User: The target is methylated-DNA--[protein]-cysteine S-methyltransferase: MANEIVYGFAETPFGTIIVARTIDGICDLQFLGWNRMEVIHELASHWGVYTPTTQNDLMADTVKRVIFDEYDHPLKLDLQGTDFQKKVWSELLKVKKGETLSYQELAERIDQPKAVRAVASAVAENRIAMLVPCHRIIHKDGTTGEYHWGRELKKQLLEWEKKTVDNA

The starting binder is this antibody Fv: VH: EVQLVQSGAEVKKPGESLKISCKGSGYNFEFHGIGWVRQMPGKGLEWMGIIYPFFSYTRYSPSFQGQVTISADKSITTAYLQWSSLKASDTAMYYCARDKKKIRADYWGQGTLVTVSS VL: DIVMTQTPLSSPVTLGQPASISCRSSQSFDSDFTILLISWLQQRPGQPPRLLIYDASNRFSGVPDRFSGSGAGTDFTLKISRVEAEDVGVYYCMQDLNDRWTFGGGTKVEIK

This is the structural model for those sequences.
């Protein structure tokens, strides 16, 4: 039997997301813009060695609620990448909602202070939006920088997270 | 205590506009959704749509998309349901309900009866 | 979209006896990777709906313990262990996937 991948869609205040998981956990989470078919095709190509299952929007909605609605439901992550990428992404997981780091600070935290470019590349290659919080990495001068799913979305997410923490 | 207080009953003619309201109190209005539900005489509950005021993010039932407008004014903690042109088939009771993050539709307004007849 | 189908449409019950209401979802709620987003509402005659049960089995504040919810997969049940006169009304199951609310058709509980 081939390994299975489950996918589904959820609606968020920031747009539609597609979520995918393997038996080992959430492996992909992407915001869909008006270019949604290209995102869907890329995801299908990337995970092409897996056998897709029936679409499961209940799974995607659960993930959405954990991220945006503060549901206390454990989610496992299936981080698939190089050892360096996983080291960067694992450190990203420690950056809490409402907090930010610079790319330099992230490089320092993984004991690779001279590898800032490689760290920035790994941050940009993250496939799991929000759960691996690459949006929380900004420039040293406080500017938001680029984001895989768009600079304006990154700004909106950071503003939302800050207001949510300040209002809690 | 959490309360949702709706505007009073309306008697209208076909073709007229209408805006009814749902005022929330006793909680942080901005961070919770307000859903709108129609109940035609002797019938069940029909979801019309929902708004999340923090984002001005609105979702509509396909049956009501383009038929009504849902909006909110955070400064007076009030959500609105609006028709530009009423039909006789819009005669119904209309409820608002709060959408708390972990507990959905937990508090309901008292309802607004809308009667549309010539 | 998810379709919620309730049975029975009407449940006449002798005072003090149990009542059971079923709700069937067109999609399965798998507990390992999903939250059971099933609620039960009560609408007494002339009143707005009120929440009884959320997340399939959790009683909302102020709801008597004679009301209980259960289920998994596609099949969910509301039980009233001992029906009282004040329990007359229509009961609706509800789910709220993707900020879209879907109601069952309702079940009328009445005293015979």
């Amino acid at each position: 039997m081939a390994n299975e991948i489950v996918y589904g869609f959820a609606e968020t205040p920031f747009g539609t997301i597609i979520v995918a998981r393997t038996i080992d956990g959430i492996c992909d989470l992407q915001f869909l813009g008006w270019n949604r078919m290209e995102v869907i095709h890329e995801l299908a190509s990337h995970w092409g060695v897996y056998t897709p299952t029936t679409q499961n929007d209940l799974m995607a909605d659960t993930v959405k609620r954990v991220i945006f609605d503060e549901y206390d439901h454990p989610l496992k992550l299936d981080l698939q990448g190089t050892d360096f990428q996983k080291k960067v992404w694992s450190e990203l997981l420690k950056v809490k909602k409402g907090e930010t780091l610079s790319y330099q600070e992230l490089a320092e935290r993984i004991d690779q202070p001279k590898a800032v470019r490689a760290v920035a590349s790994a941050v940009a290659e993250n496939r799991i939006a929000m759960l691996v919080p690459c949006h929380r990495i900004i420039h040293k001068d406080g500017t938001t920088g680029e984001y895989h799913w768009g600079r304006e979305l990154k700004k909106q997410l950071l503003e939302w997270e800050k207001k949510t923490v300040d209002n809690a | 205590e959490v309360q949702l207080v709706q505007s009073g009953a309306e008697v209208k003619k076909p073709g007229e506009s209408l805006k009814i309201s749902c005022k929330g109190s006793g909680y942080n209005f901005e961070f919770h959704g307000i859903g709108w539900v129609r109940q035609m005489p002797g019938k069940g509950l029909e979801w019309m749509g929902i708004i999340y005021p923090f984002f001005s993010y609105t979702r509509y039932s396909p049956s009501f998309q383009g038929q009504v407008t849902i909006s909110a004014d955070k400064s007076i903690t009030t959500a609105y349901l609006q028709w530009s042109s009423l039909k006789a088939s819009d005669t119904a009771m209309y409820y608002c309900a709060r959408d708390k993050k972990k507990i959905r539709a937990d508090y309901w307004g008292q309802g607004t009866l809308v009667t549309v007849s010539s | 979209d998810i379709v919620m189908t309730q049975t029975p449409l009407s449940s006449p019950v002798t005072l003090g006896q149990p009542a059971s209401i079923s709700c069937r979802s067109s999609q399965s709620f798998d507990s390992d990777f999903t939250i059971l987003l099933i609620s039960w509402l009560q609408q007494r005659p002339g009143q707005p709906p009120r929440l009884l049960i959320y997340d399939a089995s959790n009683r909302f504040s102020g709801v008597p313990d004679r009301f209980s919810g259960s289920g998994a997969g596609t099949d969910f049940t509301l039980k009233i262990s001992r029906v009282e006169a004040e329990d007359v009304g229509v009961y609706y199951c509800m789910q709220d996937l993707n900020d879209r609310w879907t109601f069952g058709g309702g079940t009328k509980v009445e005293i015979k």

Where does it sit?

Reply: It covers a mostly helical stretch from L58 to D69, the following loop with Y71, and a patch joining E11, P13 and F14 to W160, K163 and N167. Target residues have no prefix, while H: and L: mark the heavy and light chains, each numbered sequentially. All structures and binding effects here come from computation, not measurement.

User: What does L:I35->V + L:N98->R do?

Reply: L:I35 lies against T62, R65, Y71 and H73, while L:N98 touches A10 and hydrogen-bonds to E11's backbone and D61. This mutant is less likely to bind, by the model, so the starting design remains the current lead. Its placement is too uncertain for contacts to explain why.

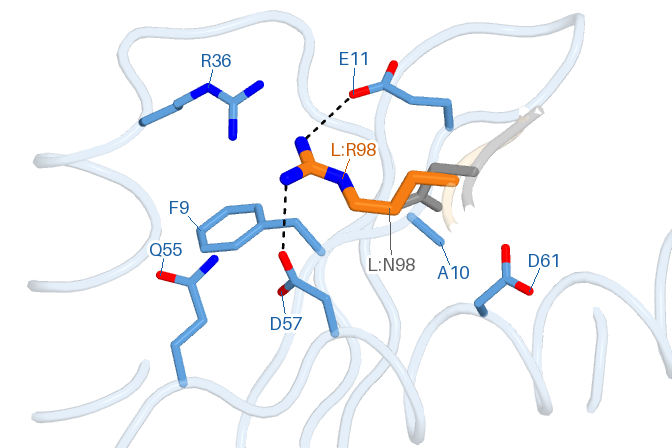
L:N98->R is shown with the old side chain gray, the new one orange, and target residues including A10, E11 and D61 blue. In every panel, a dashed line is a polar contact in that particular model; the description keeps to bonds found in a majority of the models.

User: And H:F55->Y?

Reply: H:F55 rests on P13, F14 and W160. The mutation is predicted to improve binding and is kept. Tyrosine still meets P13 and W160 and adds a hydrogen bond to W160, the likely source of the gain.

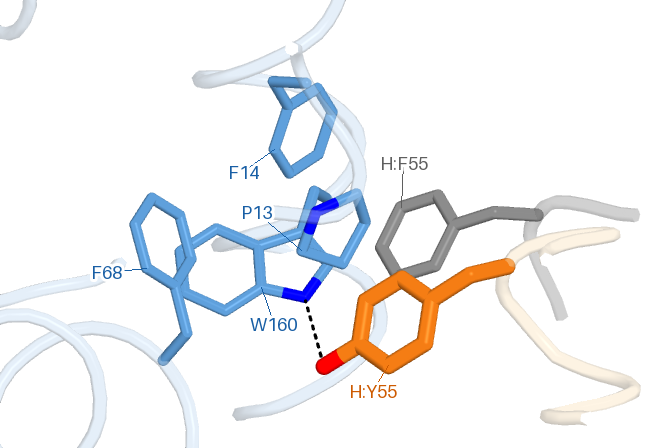
H:F55->Y is shown beside P13, F14 and W160.

User: What about H:K102->R?

Reply: In the current lead, H:K102 touches E70. Predicted binding hardly changes, so lysine stays. Arginine only grazes D69, Y71 and D72, apparently finding no firm partner among the nearby acids.

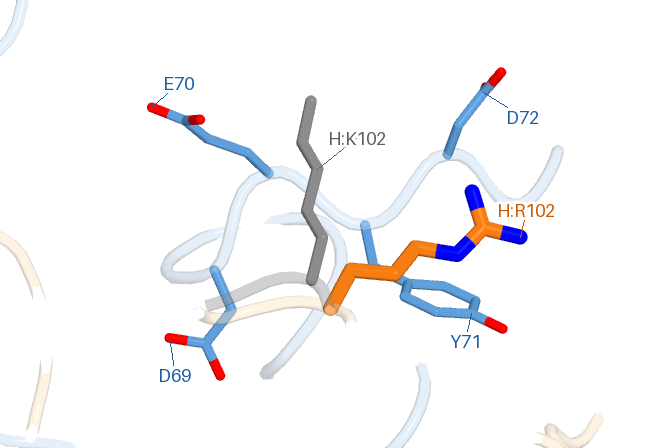
H:K102->R appears with D69, E70, Y71 and D72.

User: How does H:Y57->W + L:F33->Y fare?

Reply: H:Y57 sits on P13, and L:F33 on R21 and M59. The modelled interaction gets stronger, and this mutant becomes the current lead. Tryptophan spreads across E11, T12 and P13, while L:Y33 keeps the same partners. The broader ring may explain the gain, but neither mutation is isolated.

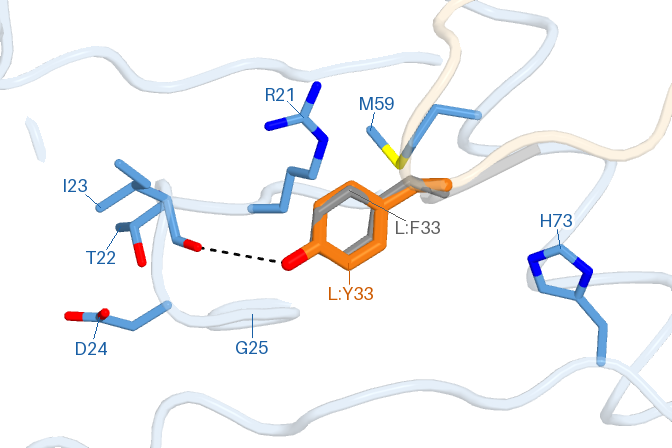
L:F33->Y is drawn near R21, G25 and M59.

User: What happens with L:D32->E?

Reply: L:D32 has no consistent target contact. The mutant is about as likely to bind, by the model, and is set aside. Glutamate reaches K76 for a salt bridge, and its backbone hydrogen-bonds to H73. The cost of shedding water and fixing a flexible side chain may cancel these gains.

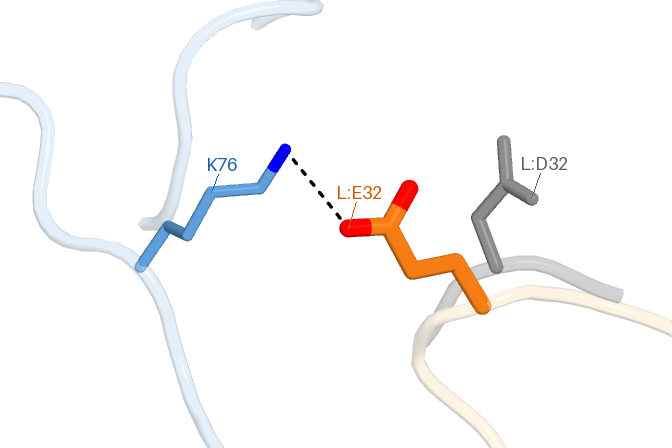
L:D32->E is shown with K76.

User: And H:K102->R + L:F29->Y + L:I35->L + L:L97->F?

Reply: H:K102 contacts E70 and Y71, and L:F29 touches L58. L:I35 meets T62, Y71 and H73, while L:L97 lies on L58 and D61. Together the mutations are predicted to stabilize the complex, and all carry forward.

L:F97 extends to D57, L:L35 keeps isoleucine's contacts, and H:R102 leans on Y71 with a backbone hydrogen bond. L:Y29 has no steady partner here, and H:R104 loses its salt bridge to D69. A better fit along the helix is plausible, though no single mutation can take credit.

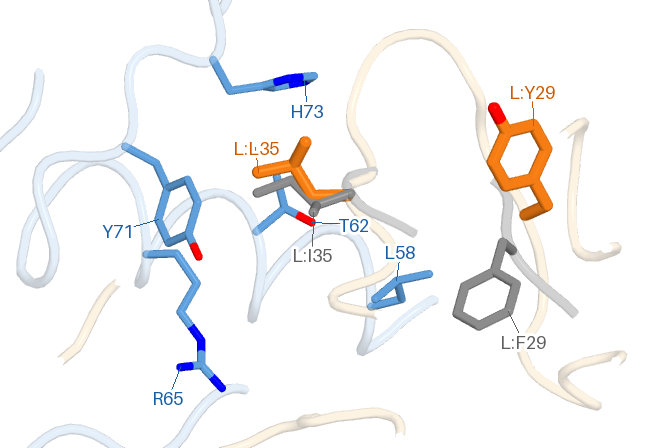
L:I35->L and L:F29->Y appear with L58, T62, Y71 and H73.

User: What does the reversal H:R102->K show?

Reply: H:R102 rests on Y71 and bonds to it through the backbone. The modelled interaction is essentially unchanged, so arginine remains. Lysine keeps those contacts and hydrogen-bonds to E70's backbone. Either residue seems to serve, suggesting that the preceding gain comes from the light chain.

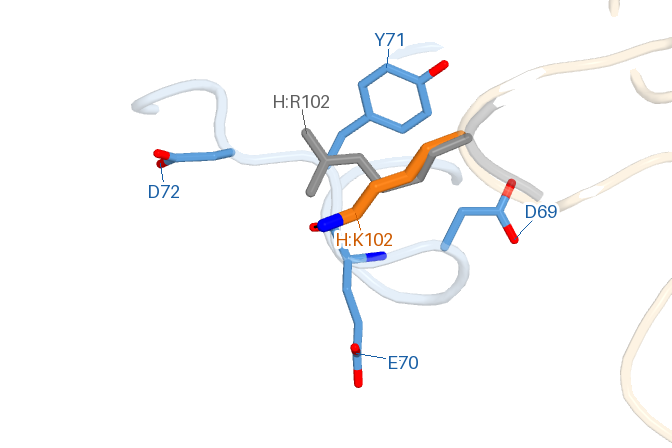
H:R102->K is drawn beside E70 and Y71.

User: What about H:R104->K + L:L36->D + L:Q95->S + L:N98->S?

Reply: H:R104 hydrogen-bonds to Y71 near the like-charged R65, L:L36 touches L58, and L:Q95 has no regular target partner. L:N98 bonds to E11's backbone, D61 and K64. This set is predicted to impair binding and is dropped.

L:S98 keeps only its backbone bond to D61, L:D36 leaves L58, and L:S95 gains nothing. H:K104 stays near R65 but loses its bond to Y71, as do H:R102 and L:D55. The shorter side chains probably fall short of their partners, and aspartate is a poor match for leucine, but the effects cannot be separated.

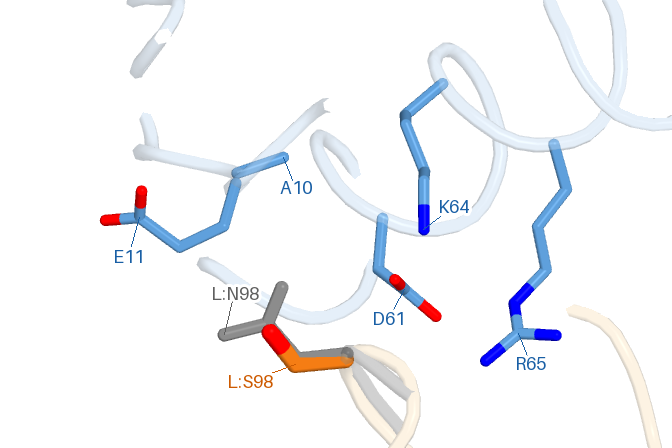
L:N98->S is shown among E11, D61 and K64.

User: How about H:F54->Y + H:Y55->F?

Reply: H:F54 lies against W160 and K163. H:Y55 covers P13, F14 and W160, hydrogen-bonding to the last. The model makes this mutant more likely to bind, and it becomes the current lead.

Both rings keep their neighbours, the bond to W160 disappears, and H:R104 regains its salt bridge with D69. The local contacts do not explain the gain. Since H:Y55 is favored beside H:F54, the preferred ring may depend on its neighbour, or H:Y54 may outweigh a loss.

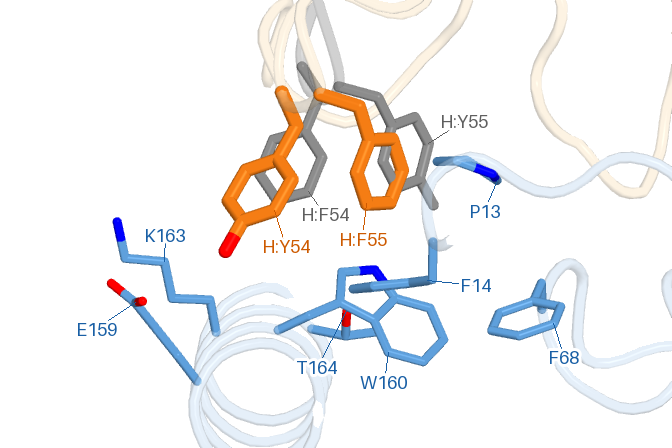
H:Y55->F and H:F54->Y appear with P13, F14, W160 and K163.

User: What comes of H:R59->I + L:Y33->W?

Reply: H:R59 touches E11, and L:Y33 meets R21, M59 and L75. Predicted binding stays about level, and neither mutation is adopted. Isoleucine loses E11, while tryptophan trades M59 for G25 and I26. Both positions may be tolerant, or a gain may offset a loss.

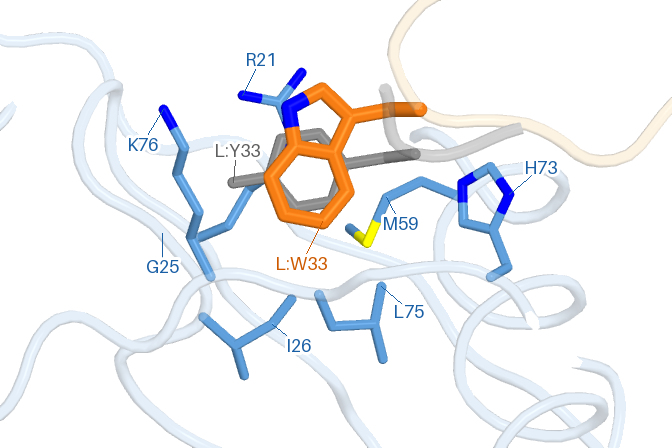
L:Y33->W is drawn with R21, G25, I26, M59 and L75.

User: And H:R59->T + L:L35->I + L:D55->R + L:N98->S?

Reply: H:R59 contacts E11, and L:L35 sits among T62, Y71 and H73. L:D55 hydrogen-bonds to Y71, and L:N98 links E11, D61 and K64. The modelled interaction gets much weaker, so the current lead stands.

H:T59 loses E11, L:R55 merely brushes Y71, and L:S98 retains only the backbone bond to D61. L:I35 preserves leucine's contacts, so the lost hydrogen bonds are likelier causes.

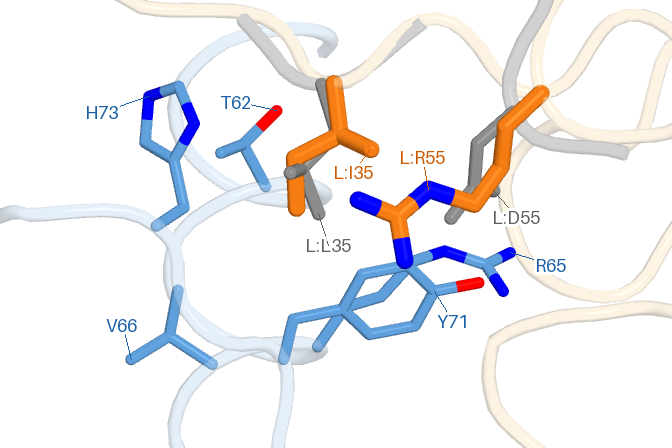
L:L35->I and L:D55->R are shown near T62, Y71 and H73.

User: What does H:W57->K + H:R104->Y do?

Reply: H:W57 covers E11, T12 and P13, while H:R104 pairs with D69 and hydrogen-bonds to Y71. The pair is predicted to destabilize the complex severely and is discarded. Lysine offers just a hydrogen bond to T12's backbone, and tyrosine scarcely reaches Y71. Losing both the broad ring and the salt bridge probably outweighs new light-chain contacts with G25 and R65.

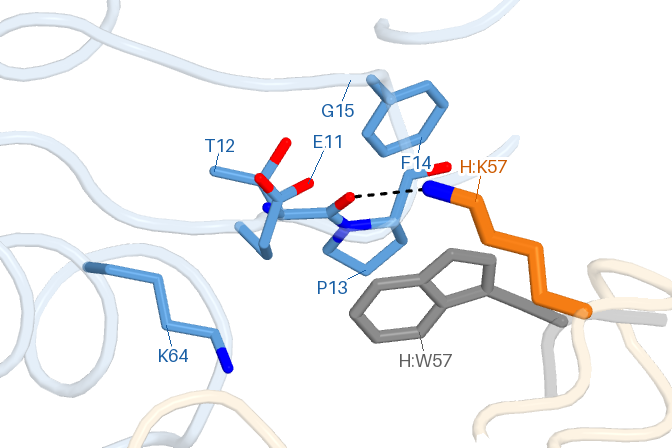
H:W57->K appears beside E11, T12 and P13.

User: What about H:F31->L?

Reply: H:F31 rests against K163 and N167. The model sees no clear change in binding, so phenylalanine stays. Leucine touches the same residues, and H:E30 gains a salt bridge to K163. An aromatic ring seems unnecessary here.

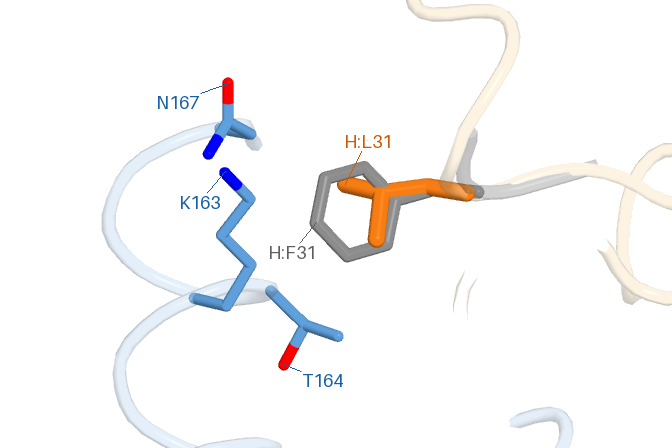
H:F31->L is drawn with K163, T164 and N167.

User: And L:T34->E?

Reply: L:T34 contacts L58. The modelled interaction holds steady, and the mutation is not kept. Glutamate also lies against L58, and its charge apparently finds no partner.

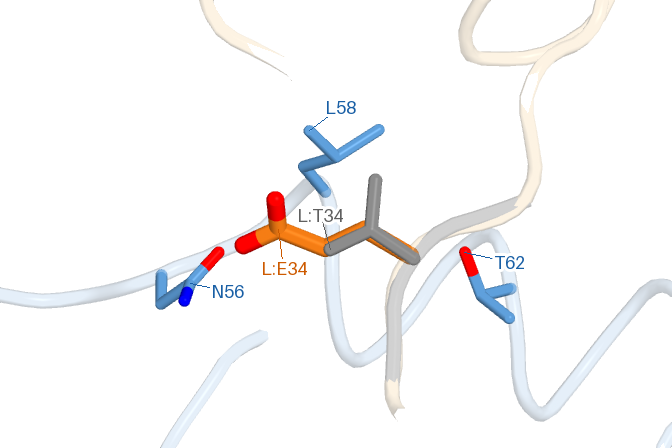
L:T34->E is shown near N56, L58 and T62.

User: How does H:R59->N + L:D55->M fare?

Reply: H:R59 leans on E11, and L:D55 both touches and hydrogen-bonds to Y71. This mutant is far less likely to bind, by the model, and is rejected. Asparagine loses E11, while methionine touches Y71 without the hydrogen bond. Because the H:I59 mutant also loses that E11 contact at little predicted cost, suspicion falls on replacing L:D55, though that change is not isolated.

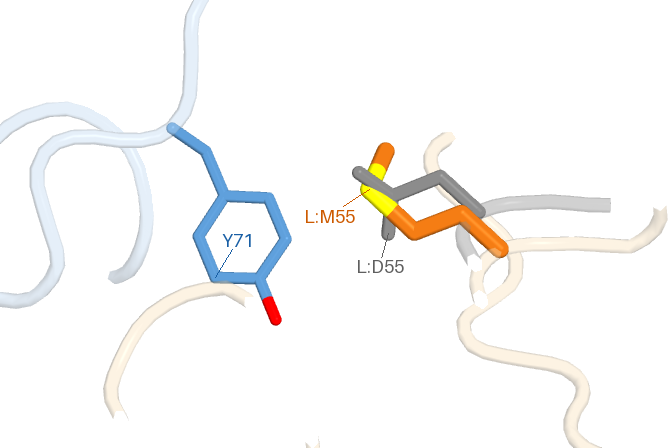
L:D55->M appears next to Y71.

User: What happens with H:F31->M?

Reply: H:F31 meets K163 and N167. Predicted binding is much the same, leaving the current lead in place. Methionine keeps only K163, which also forms a salt bridge with H:E30. The position seems to accept various hydrophobic side chains.

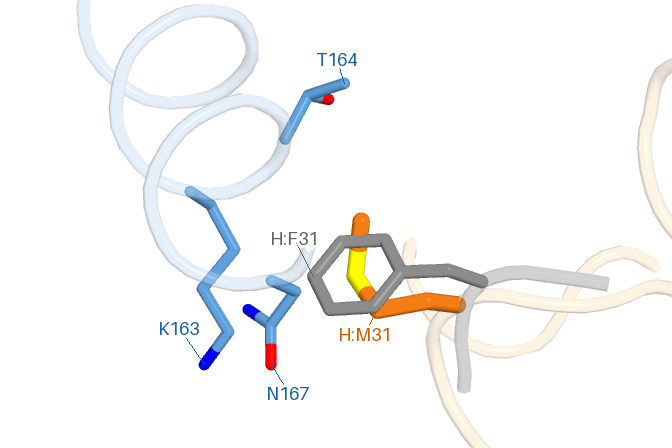
H:F31->M is shown beside K163, T164 and N167.

User: Which design is best overall?

Reply: It carries H:F54->Y + H:Y57->W + H:K102->R + L:F29->Y + L:F33->Y + L:I35->L + L:L97->F. By the model, it is far more likely to bind than the start, and its interface is predicted with confidence.

Its sequence is: VH: EVQLVQSGAEVKKPGESLKISCKGSGYNFEFHGIGWVRQMPGKGLEWMGIIYPYFSWTRYSPSFQGQVTISADKSITTAYLQWSSLKASDTAMYYCARDKKRIRADYWGQGTLVTVSS VL: DIVMTQTPLSSPVTLGQPASISCRSSQSYDSDYTLLLISWLQQRPGQPPRLLIYDASNRFSGVPDRFSGSGAGTDFTLKISRVEAEDVGVYYCMQDFNDRWTFGGGTKVEIK

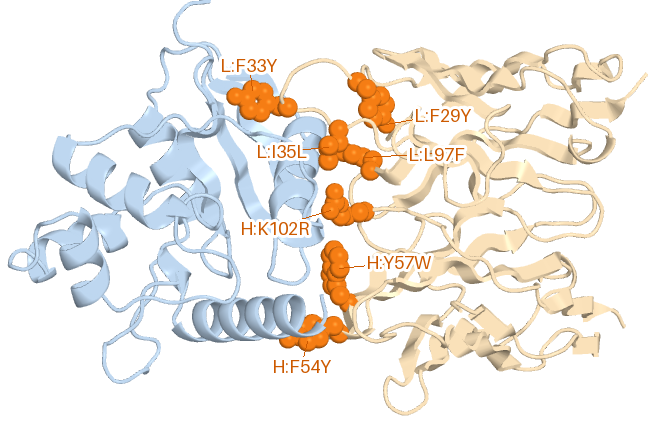
The whole final complex shows the target in pale blue and the binder in pale orange, with side chains that differ from the start as orange spheres.

User: What does this target want from a binder?

Reply: The predictions favor aromatic cover from the heavy chain, with H:W57 over E11 to P13, H:F55 on P13, F14 and W160, and H:Y54 on W160 and K163. In the light chain they favor rings at L:F97, along D57, L58 and D61, and at L:Y33, by R21 and M59, plus the aliphatic L:L35 among T62, Y71 and H73.

They also favor well-placed polar groups: L:D55 bonding to Y71, H:R104 joining D69 and Y71, and L:N98 linking E11, D61 and K64. The acids L:D96 and L:D99 face R65 and K64, though neither is varied.

Avoid stripping the ring from H:W57 or replacing L:D55, L:N98 or H:R104, bearing in mind that this evidence comes from combined mutations. There is more freedom at H:F31, H:R102, L:D32 and L:T34, where an added salt bridge or charge need not improve predicted binding.